Side-chain swaps in a minibinder against a Eubacteriales DUF1413 domain-containing protein

Target, possibly a single domain of the protein: MDLLSRAIGRLETLDSNTQFILEDLFTSKEWSNLQNLNQTYSLGRSFKKVVDLNVLSVEALPDNGGTQRYKKI

Starting binder, 77 residues: SPEIQREIKGKSREELRAMIRSTFDALAGFLIAAFGLEDVELSEEERELAYLSEEEKMRILQRFKIRLRAIEAAAAA

Folding the sequences together gives this model.
């Protein structure tokens, strides 16, 4: 709850047309903590599922073989 | 939606941003409860959301989407 809610809430700070990855929605300290707890993968899948539900002003960008990229609409 | 427009009317940009944050918090809670997106303990009321039909869940998501679009458009104006 707190992690997904936090990621979604951080979208409000992004300007229109900003491209980002999930990591960008967190401070370096927050992201390092998520990595140490092995939570980044599950959070990433949950966030992608929310984006795919098309309820956020966010577009998933085409797969480039790396980390999933998004665009704030 | 006349109801959403009444809520928006006269709001400052900062107030509209607060409405967006509140709406995101509610949406995230709904998604976690209804779609099981995180392994967290749920209240009794939250557990009932998982039993909604797929159609009911999608109708609720559409209401969130419409609300967010309206508030975001007002905040950008």
């Amino acid at each position: 709850m707190d992690l997904l809610s936090r990621a979604i809430g951080r979208l409000e700070t992004l300007d229109s047309n900003t491209q980002f990855i999930l990591e960008d929605l967190f401070t370096s300290k927050e992201w390092s903590n998520l990595q140490n707890l092995n939570q980044t993968y599950s959070l990433g899948r949950s966030f992608k599922k929310v984006v795919d539900l098309n309820v956020l002003s966010v577009e998933a960008l085409p797969d480039n073989g790396g980390t999933q990229r998004y665009k704030k609409i | 939606s006349p109801e959403i427009q009444r809520e928006i009317k006269g709001k400052s940009r900062e107030e509209l941003r607060a409405m967006i944050r509140s709406t995101f918090d509610a949406l995230a809670g709904f998604l976690i409860a209804a779609f099981g997106l995180e392994d967290v303990e749920l209240s009794e009321e939250e557990r009932e959301l998982a039993y909604l039909s797929e159609e009911e869940k999608m109708r609720i998501l559409q209401r969130f989407k419409i609300r967010l679009r309206a508030i975001e458009a007002a905040a950008a104006a």

The site includes the target's N-terminal stretch, from Met1 to Glu12, and a helix and loop running from Ser46 to Ser57. The binder meets it with helix 2, the following loop and helix 4. All structures and outcomes here are computed predictions, not measurements. Each candidate is made from the running best, initially the starting binder, and compared with it.

Candidate 1. Problem: Binder Phe24, in helix 2, rests against target Ile8, Gly9 and Leu56. What does F24M do? Solution: It is expected to help greatly and becomes the running best. Met24 touches target Ile8 and Leu11. Binder Arg21, Ala28 and Glu38 gain contacts, though binder Asp25 loses its hydrogen bond to target Ser5. A slimmer, flexible side chain may let the helices settle together.

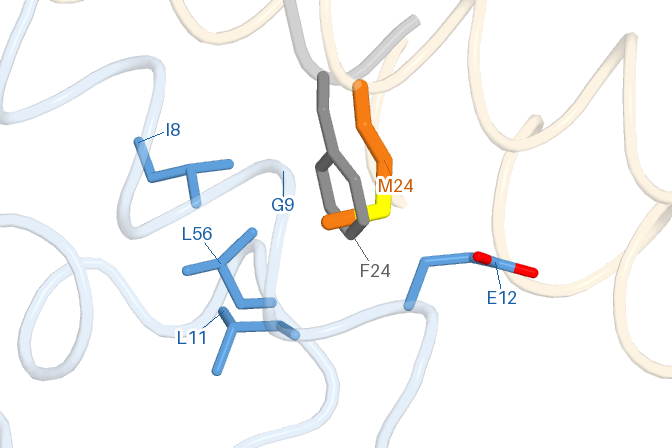
F24M beside target Ile8, Gly9, Leu11 and Leu56, with the old side chain gray, the new one orange and target residues blue. Dashes in these pictures mark polar contacts in a single prediction; some don't hold up in repeat predictions, and the text doesn't count them.

Candidate 2. Problem: Binder Glu72, in helix 4, hydrogen-bonds to target Ser57. How does E72N fare? Solution: This swap is expected to hurt. Asn72 makes no lasting contact, and binder Arg69 also loses its hydrogen bond to that serine. Asparagine may lack the necessary reach or charge.

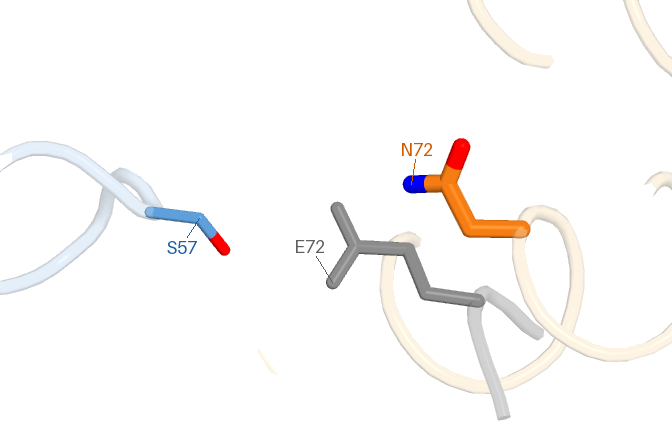
E72N with target Ser57.

Candidate 3. Problem: What if E72A replaces the same hydrogen-bonding glutamate with alanine? Solution: Alanine is expected to hurt. Binder positions 69 and 72 both let go of target Ser57, and distant helix 2 contacts with target Ile8 and Glu12 disappear. The glutamate may help steady the whole binder.

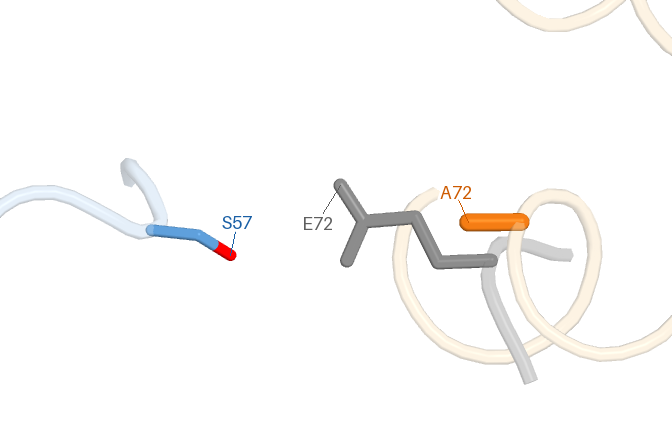
E72A with target Ser57.

Candidate 4. Problem: Binder loop residue Glu38 lies against target Asp2, a like charge, and hydrogen-bonds to the backbone of target Leu3 and Leu4. What follows from E38L? Solution: It is expected to hurt badly. Leu38 touches only target Leu4, and binder Leu37 loses its backbone hydrogen bond to target Ser46. Leucine's side chain cannot hydrogen-bond, which probably outweighs any relief from repulsion.

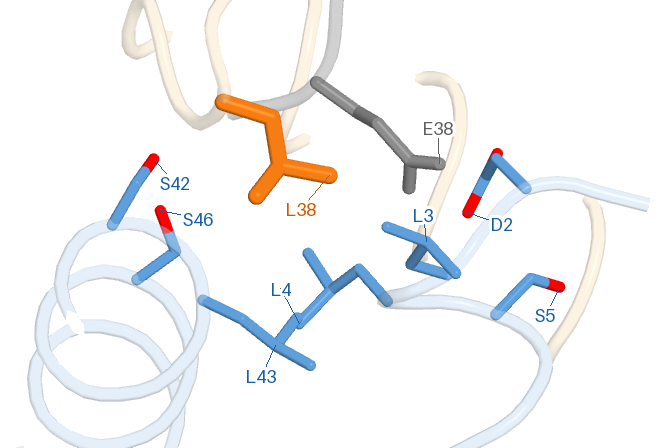
E38L near target Asp2, Leu3, Leu4 and Ser46.

Candidate 5. Problem: Binder Phe64, in helix 4, only grazes target Val55. Does F64D matter? Solution: Yes, it is expected to hurt. Asp64 has no stable partner on the target, and binder Glu38 loses its packing against target Leu3. A charge probably suits this nonpolar neighborhood poorly.

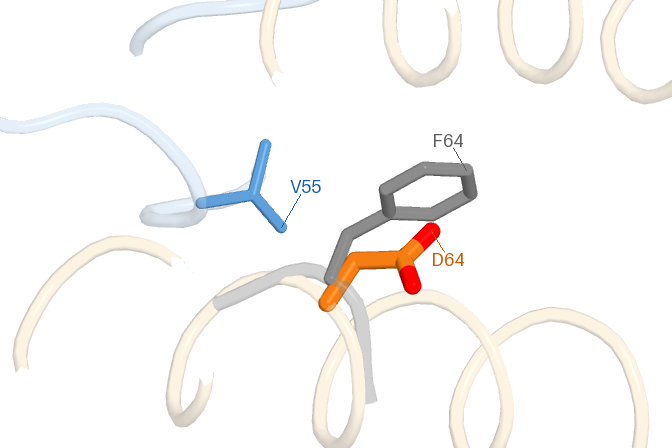
F64D with target Val55.

Candidate 6. Problem: Binder loop residue Val40 brushes target Asp2, while Leu61 in binder helix 4 leans on target Leu53. What do V40I and L61Y do together? Solution: The pair is expected to hurt severely, and no reliable bound arrangement emerges. Both swaps add bulk, but neither can be blamed individually.

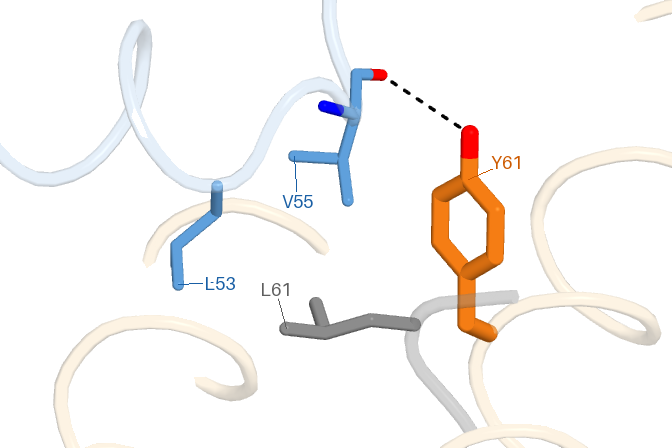
L61Y with target Leu53 and Val55.

Candidate 7. Problem: In binder helix 2, Arg17 now lightly touches target Glu12, and Ile32 skims target Leu4 and Ser5. How do R17Y and I32W fare? Solution: Together they are expected to hurt greatly. The binder's placement becomes uncertain, so contacts cannot reveal whether one aromatic ring or both are responsible.

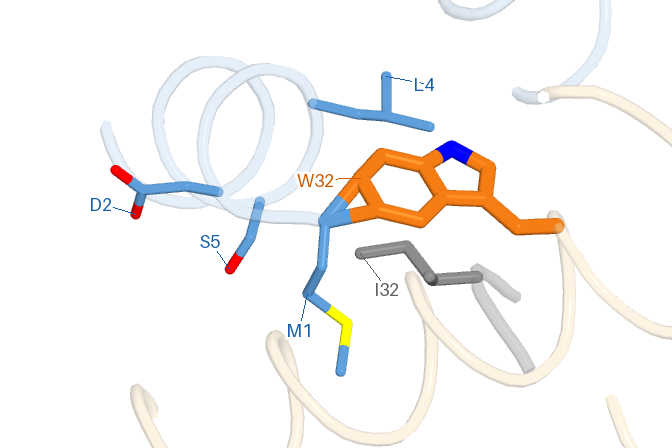
I32W near target Met1, Asp2, Leu4 and Ser5.

Candidate 8. Problem: F64I puts a branched, nonpolar side chain where binder Phe64 grazes target Val55. What happens? Solution: It is expected to hurt badly, leaving no dependable model of the complex. Since aspartate also does poorly, the ring may support the binder's own structure. Its faint target contact does not explain the result.

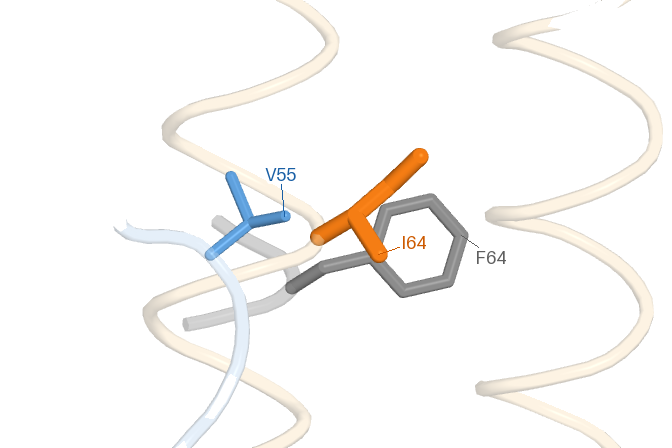
F64I with target Val55.

Candidate 9. Problem: Binder Glu72 reaches target Ser57 with a hydrogen bond. What does E72M, of similar length, do? Solution: Methionine is expected to hurt greatly, and the binder cannot be placed with confidence. Taken with asparagine and alanine, this suggests that the position needs both reach and a polar, perhaps charged, tip.

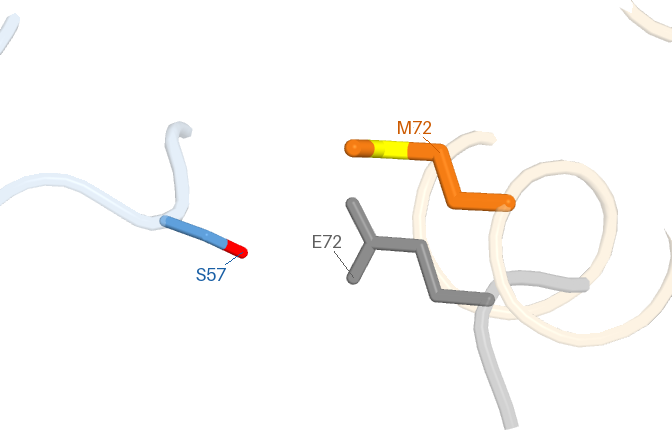
E72M with target Ser57.

Candidate 10. Problem: Binder Ala28, in helix 2, sits against target Ser5 and Ile8. What is the effect of A28L? Solution: It is expected to hurt severely. Leu28 adds contact with target Leu4, and some contacts appear elsewhere, but binder Arg21 loses its packing against target Glu12 and binder Leu37 its hydrogen bond to target Ser46. The larger side chain probably shifts a closely fitted helix.

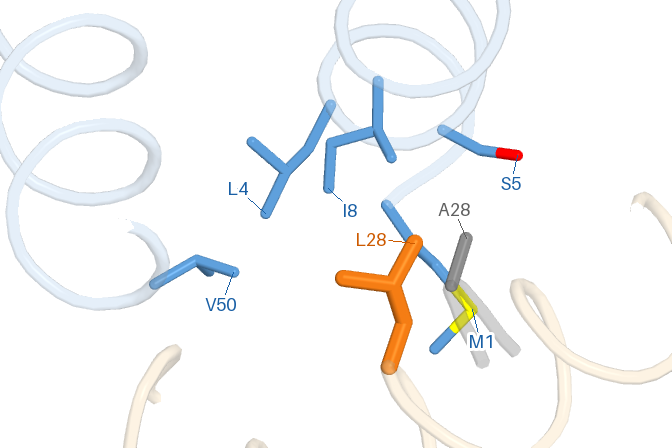
A28L among target Leu4, Ser5, Ile8 and Val50.

Candidate 11. Problem: In binder helix 2, Arg21 lies against target Glu12, and Ile32 brushes target Leu4 and Ser5. What comes of R21H with I32N? Solution: The combination is expected to hurt greatly. Asn32 hydrogen-bonds to target Asp2, but His21 scarcely reaches target Glu12, and binder Ala28 loses target Ile8. Lost packing may outweigh new polar contacts, though the swaps' effects cannot be separated.

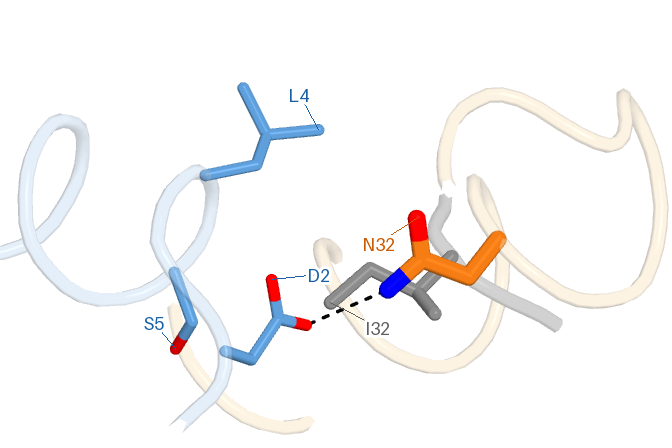
I32N with target Asp2, Leu4 and Ser5.

Candidate 12. Problem: Binder Glu38 hydrogen-bonds to the backbone of target Leu3 and Leu4, beside target Asp2. What does E38Q change? Solution: It is expected to make little difference and is not kept. Gln38 preserves those bonds without the like charge. A well-placed oxygen that accepts hydrogen bonds, which leucine's side chain lacks, seems to matter more than charge.

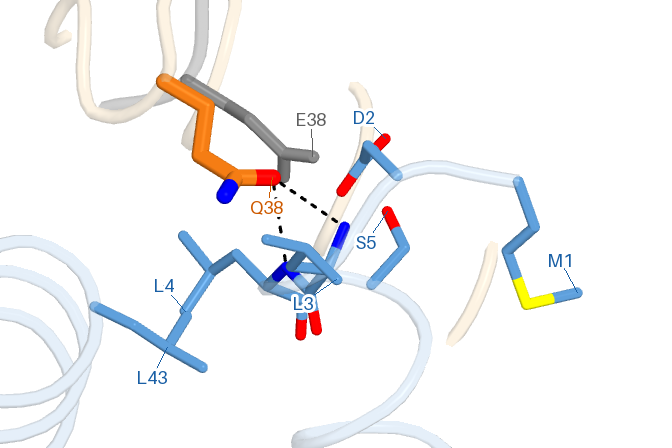
E38Q with target Asp2, Leu3 and Leu4.

Candidate 13. Problem: E38K replaces that backbone-bonding glutamate with a positive residue near target Asp2. How does it fare? Solution: Lysine is expected to hurt badly, and no trustworthy complex is predicted. Its charged tip cannot accept hydrogen bonds, and any attraction to the aspartate apparently fails to compensate.

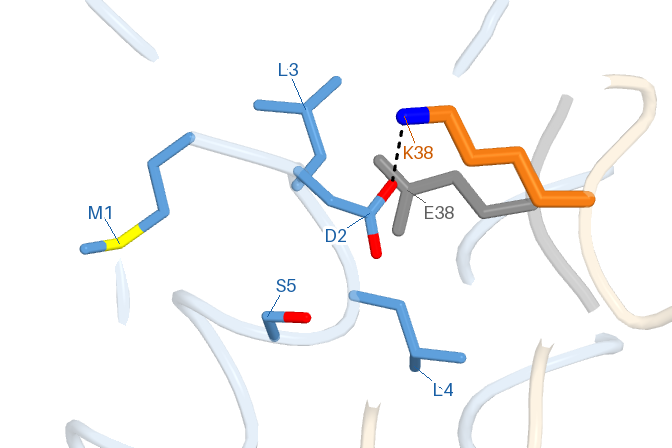
E38K with target Asp2, Leu3 and Leu4.

Candidate 14. Problem: Binder loop residue Leu37 contacts target Leu4 and bonds through its backbone to target Ser46. Arg69, in binder helix 4, hydrogen-bonds to target Ser57. What do L37A and R69Y do? Solution: They are expected to hurt greatly, leaving the bound position unresolved. Separate parts of the interface may be disturbed at once, but each swap's share is unknown.

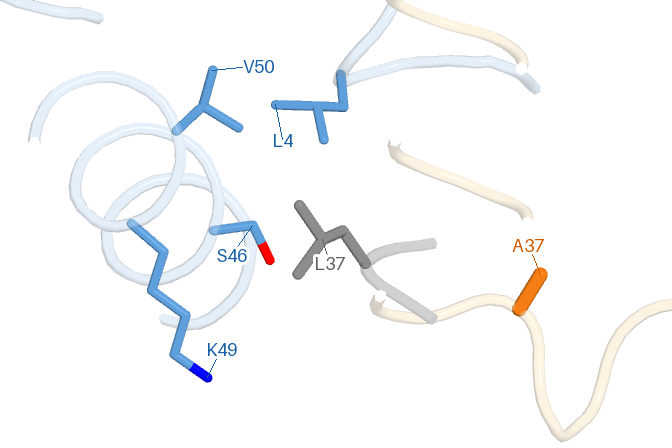
L37A, overlaid on the earlier design's pose, with target Leu4, Ser46, Lys49 and Val50.

Candidate 15. Problem: Binder Met24 touches target Ile8 and Leu11. What does M24L do? Solution: Leucine is expected to help greatly, and this candidate becomes the running best. Leu24 nestles against target Ile8, Gly9 and Glu12. Smaller than phenylalanine and less flexible than methionine, it may better fit the surface left open by glycine.

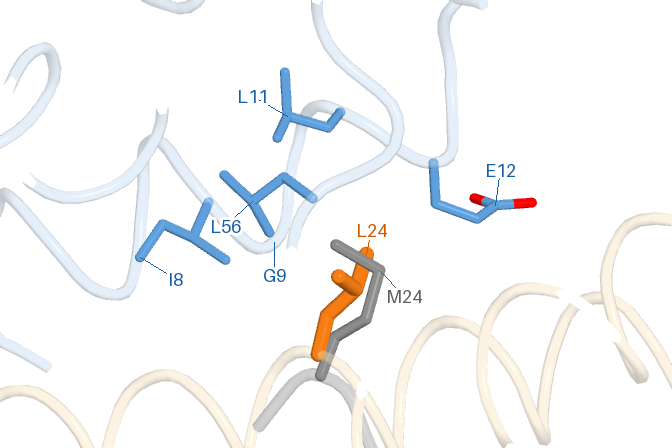
M24L with target Ile8, Gly9, Leu11 and Glu12.

Candidate 16. Problem: Binder Glu48, in helix 3, has no lasting target contact. What is the effect of E48Q? Solution: It is expected to be about neutral, so the running best stays. Gln48 also makes no steady contact, which probably explains the indifference.

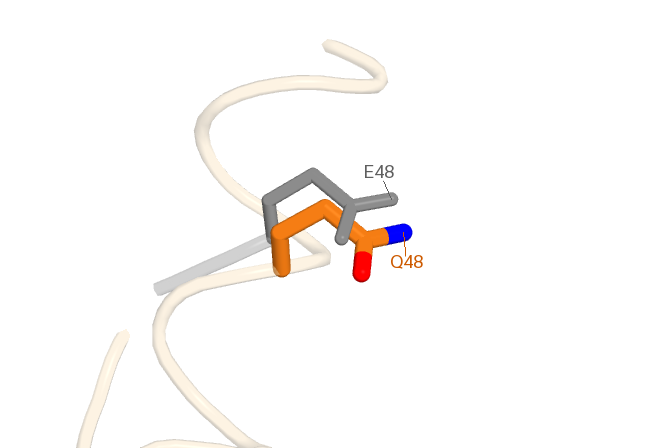
E48Q, with no target residue near enough to draw.

Candidate 17. Problem: Neither binder Asp25, in helix 2, nor binder Glu48 steadily touches the target in the running best. How do D25Y and E48Q fare together? Solution: The pair is expected to help, and both swaps are carried forward. Tyr25 lies against target Met1 and Gly9, while Gln48 stays uninvolved. Because E48Q alone changes little, the gain probably comes from the ring covering more target surface.

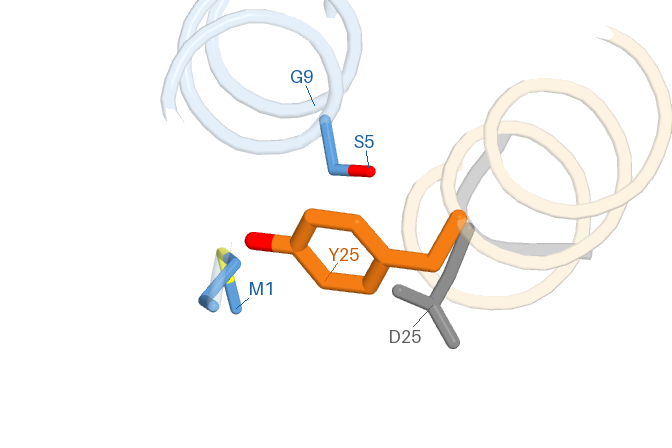
D25Y with target Met1, Ser5 and Gly9.

Candidate 18. Problem: Binder Leu24 contacts target Ile8, Gly9 and Glu12. What follows from L24E? Solution: Glutamate is expected to hurt severely. Glu24 retains only target Ile8. The likely costs are a charge pressed against nonpolar surface and repulsion from target Glu12.

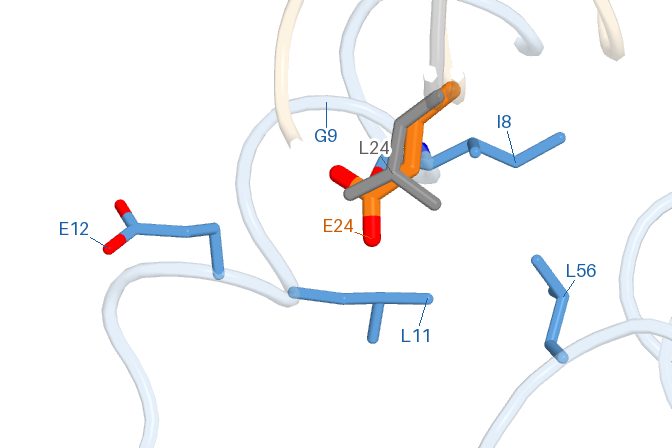
L24E with target Ile8, Gly9 and Glu12.

The best design overall is candidate 17, which carries F24L, D25Y and E48Q relative to the start and is predicted to be far better: SPEIQREIKGKSREELRAMIRSTLYALAGFLIAAFGLEDVELSEEERQLAYLSEEEKMRILQRFKIRLRAIEAAAAA

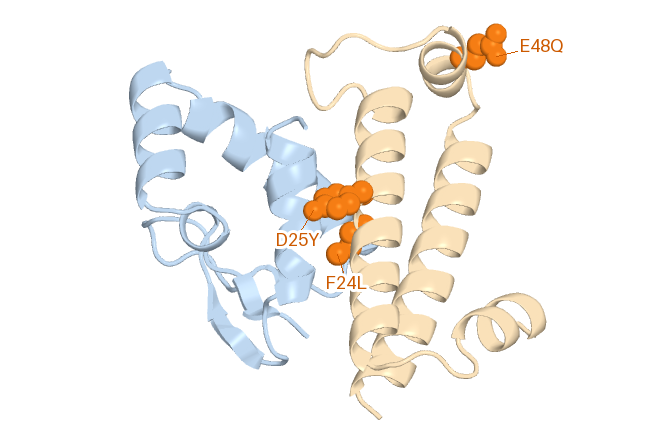
The final complex, with the target pale blue, the binder pale orange and side chains that differ from the start as orange spheres.

Against the target's N-terminal helix, the predictions favor a medium-sized nonpolar residue at binder position 24, with leucine the best tried, along with tyrosine at 25 and a small alanine at 28. In the final model, binder Arg17 and Arg21 form salt bridges with target Glu12, while binder Leu27, Leu31 and Leu61 cover the patch formed by target Val50 and Val55.

In the binder's loop, they favor glutamate or glutamine at 38 to hydrogen-bond with the target backbone, beside binder Leu37. In helix 4, they favor keeping Phe64 and Glu72, the latter joining binder Lys65 and Arg69 in hydrogen bonds to the target's Asn54 to Ser57 loop. They disfavor negative charge at binder position 24, bulk at 28, and side chains at 38 or 72 that give up those hydrogen bonds.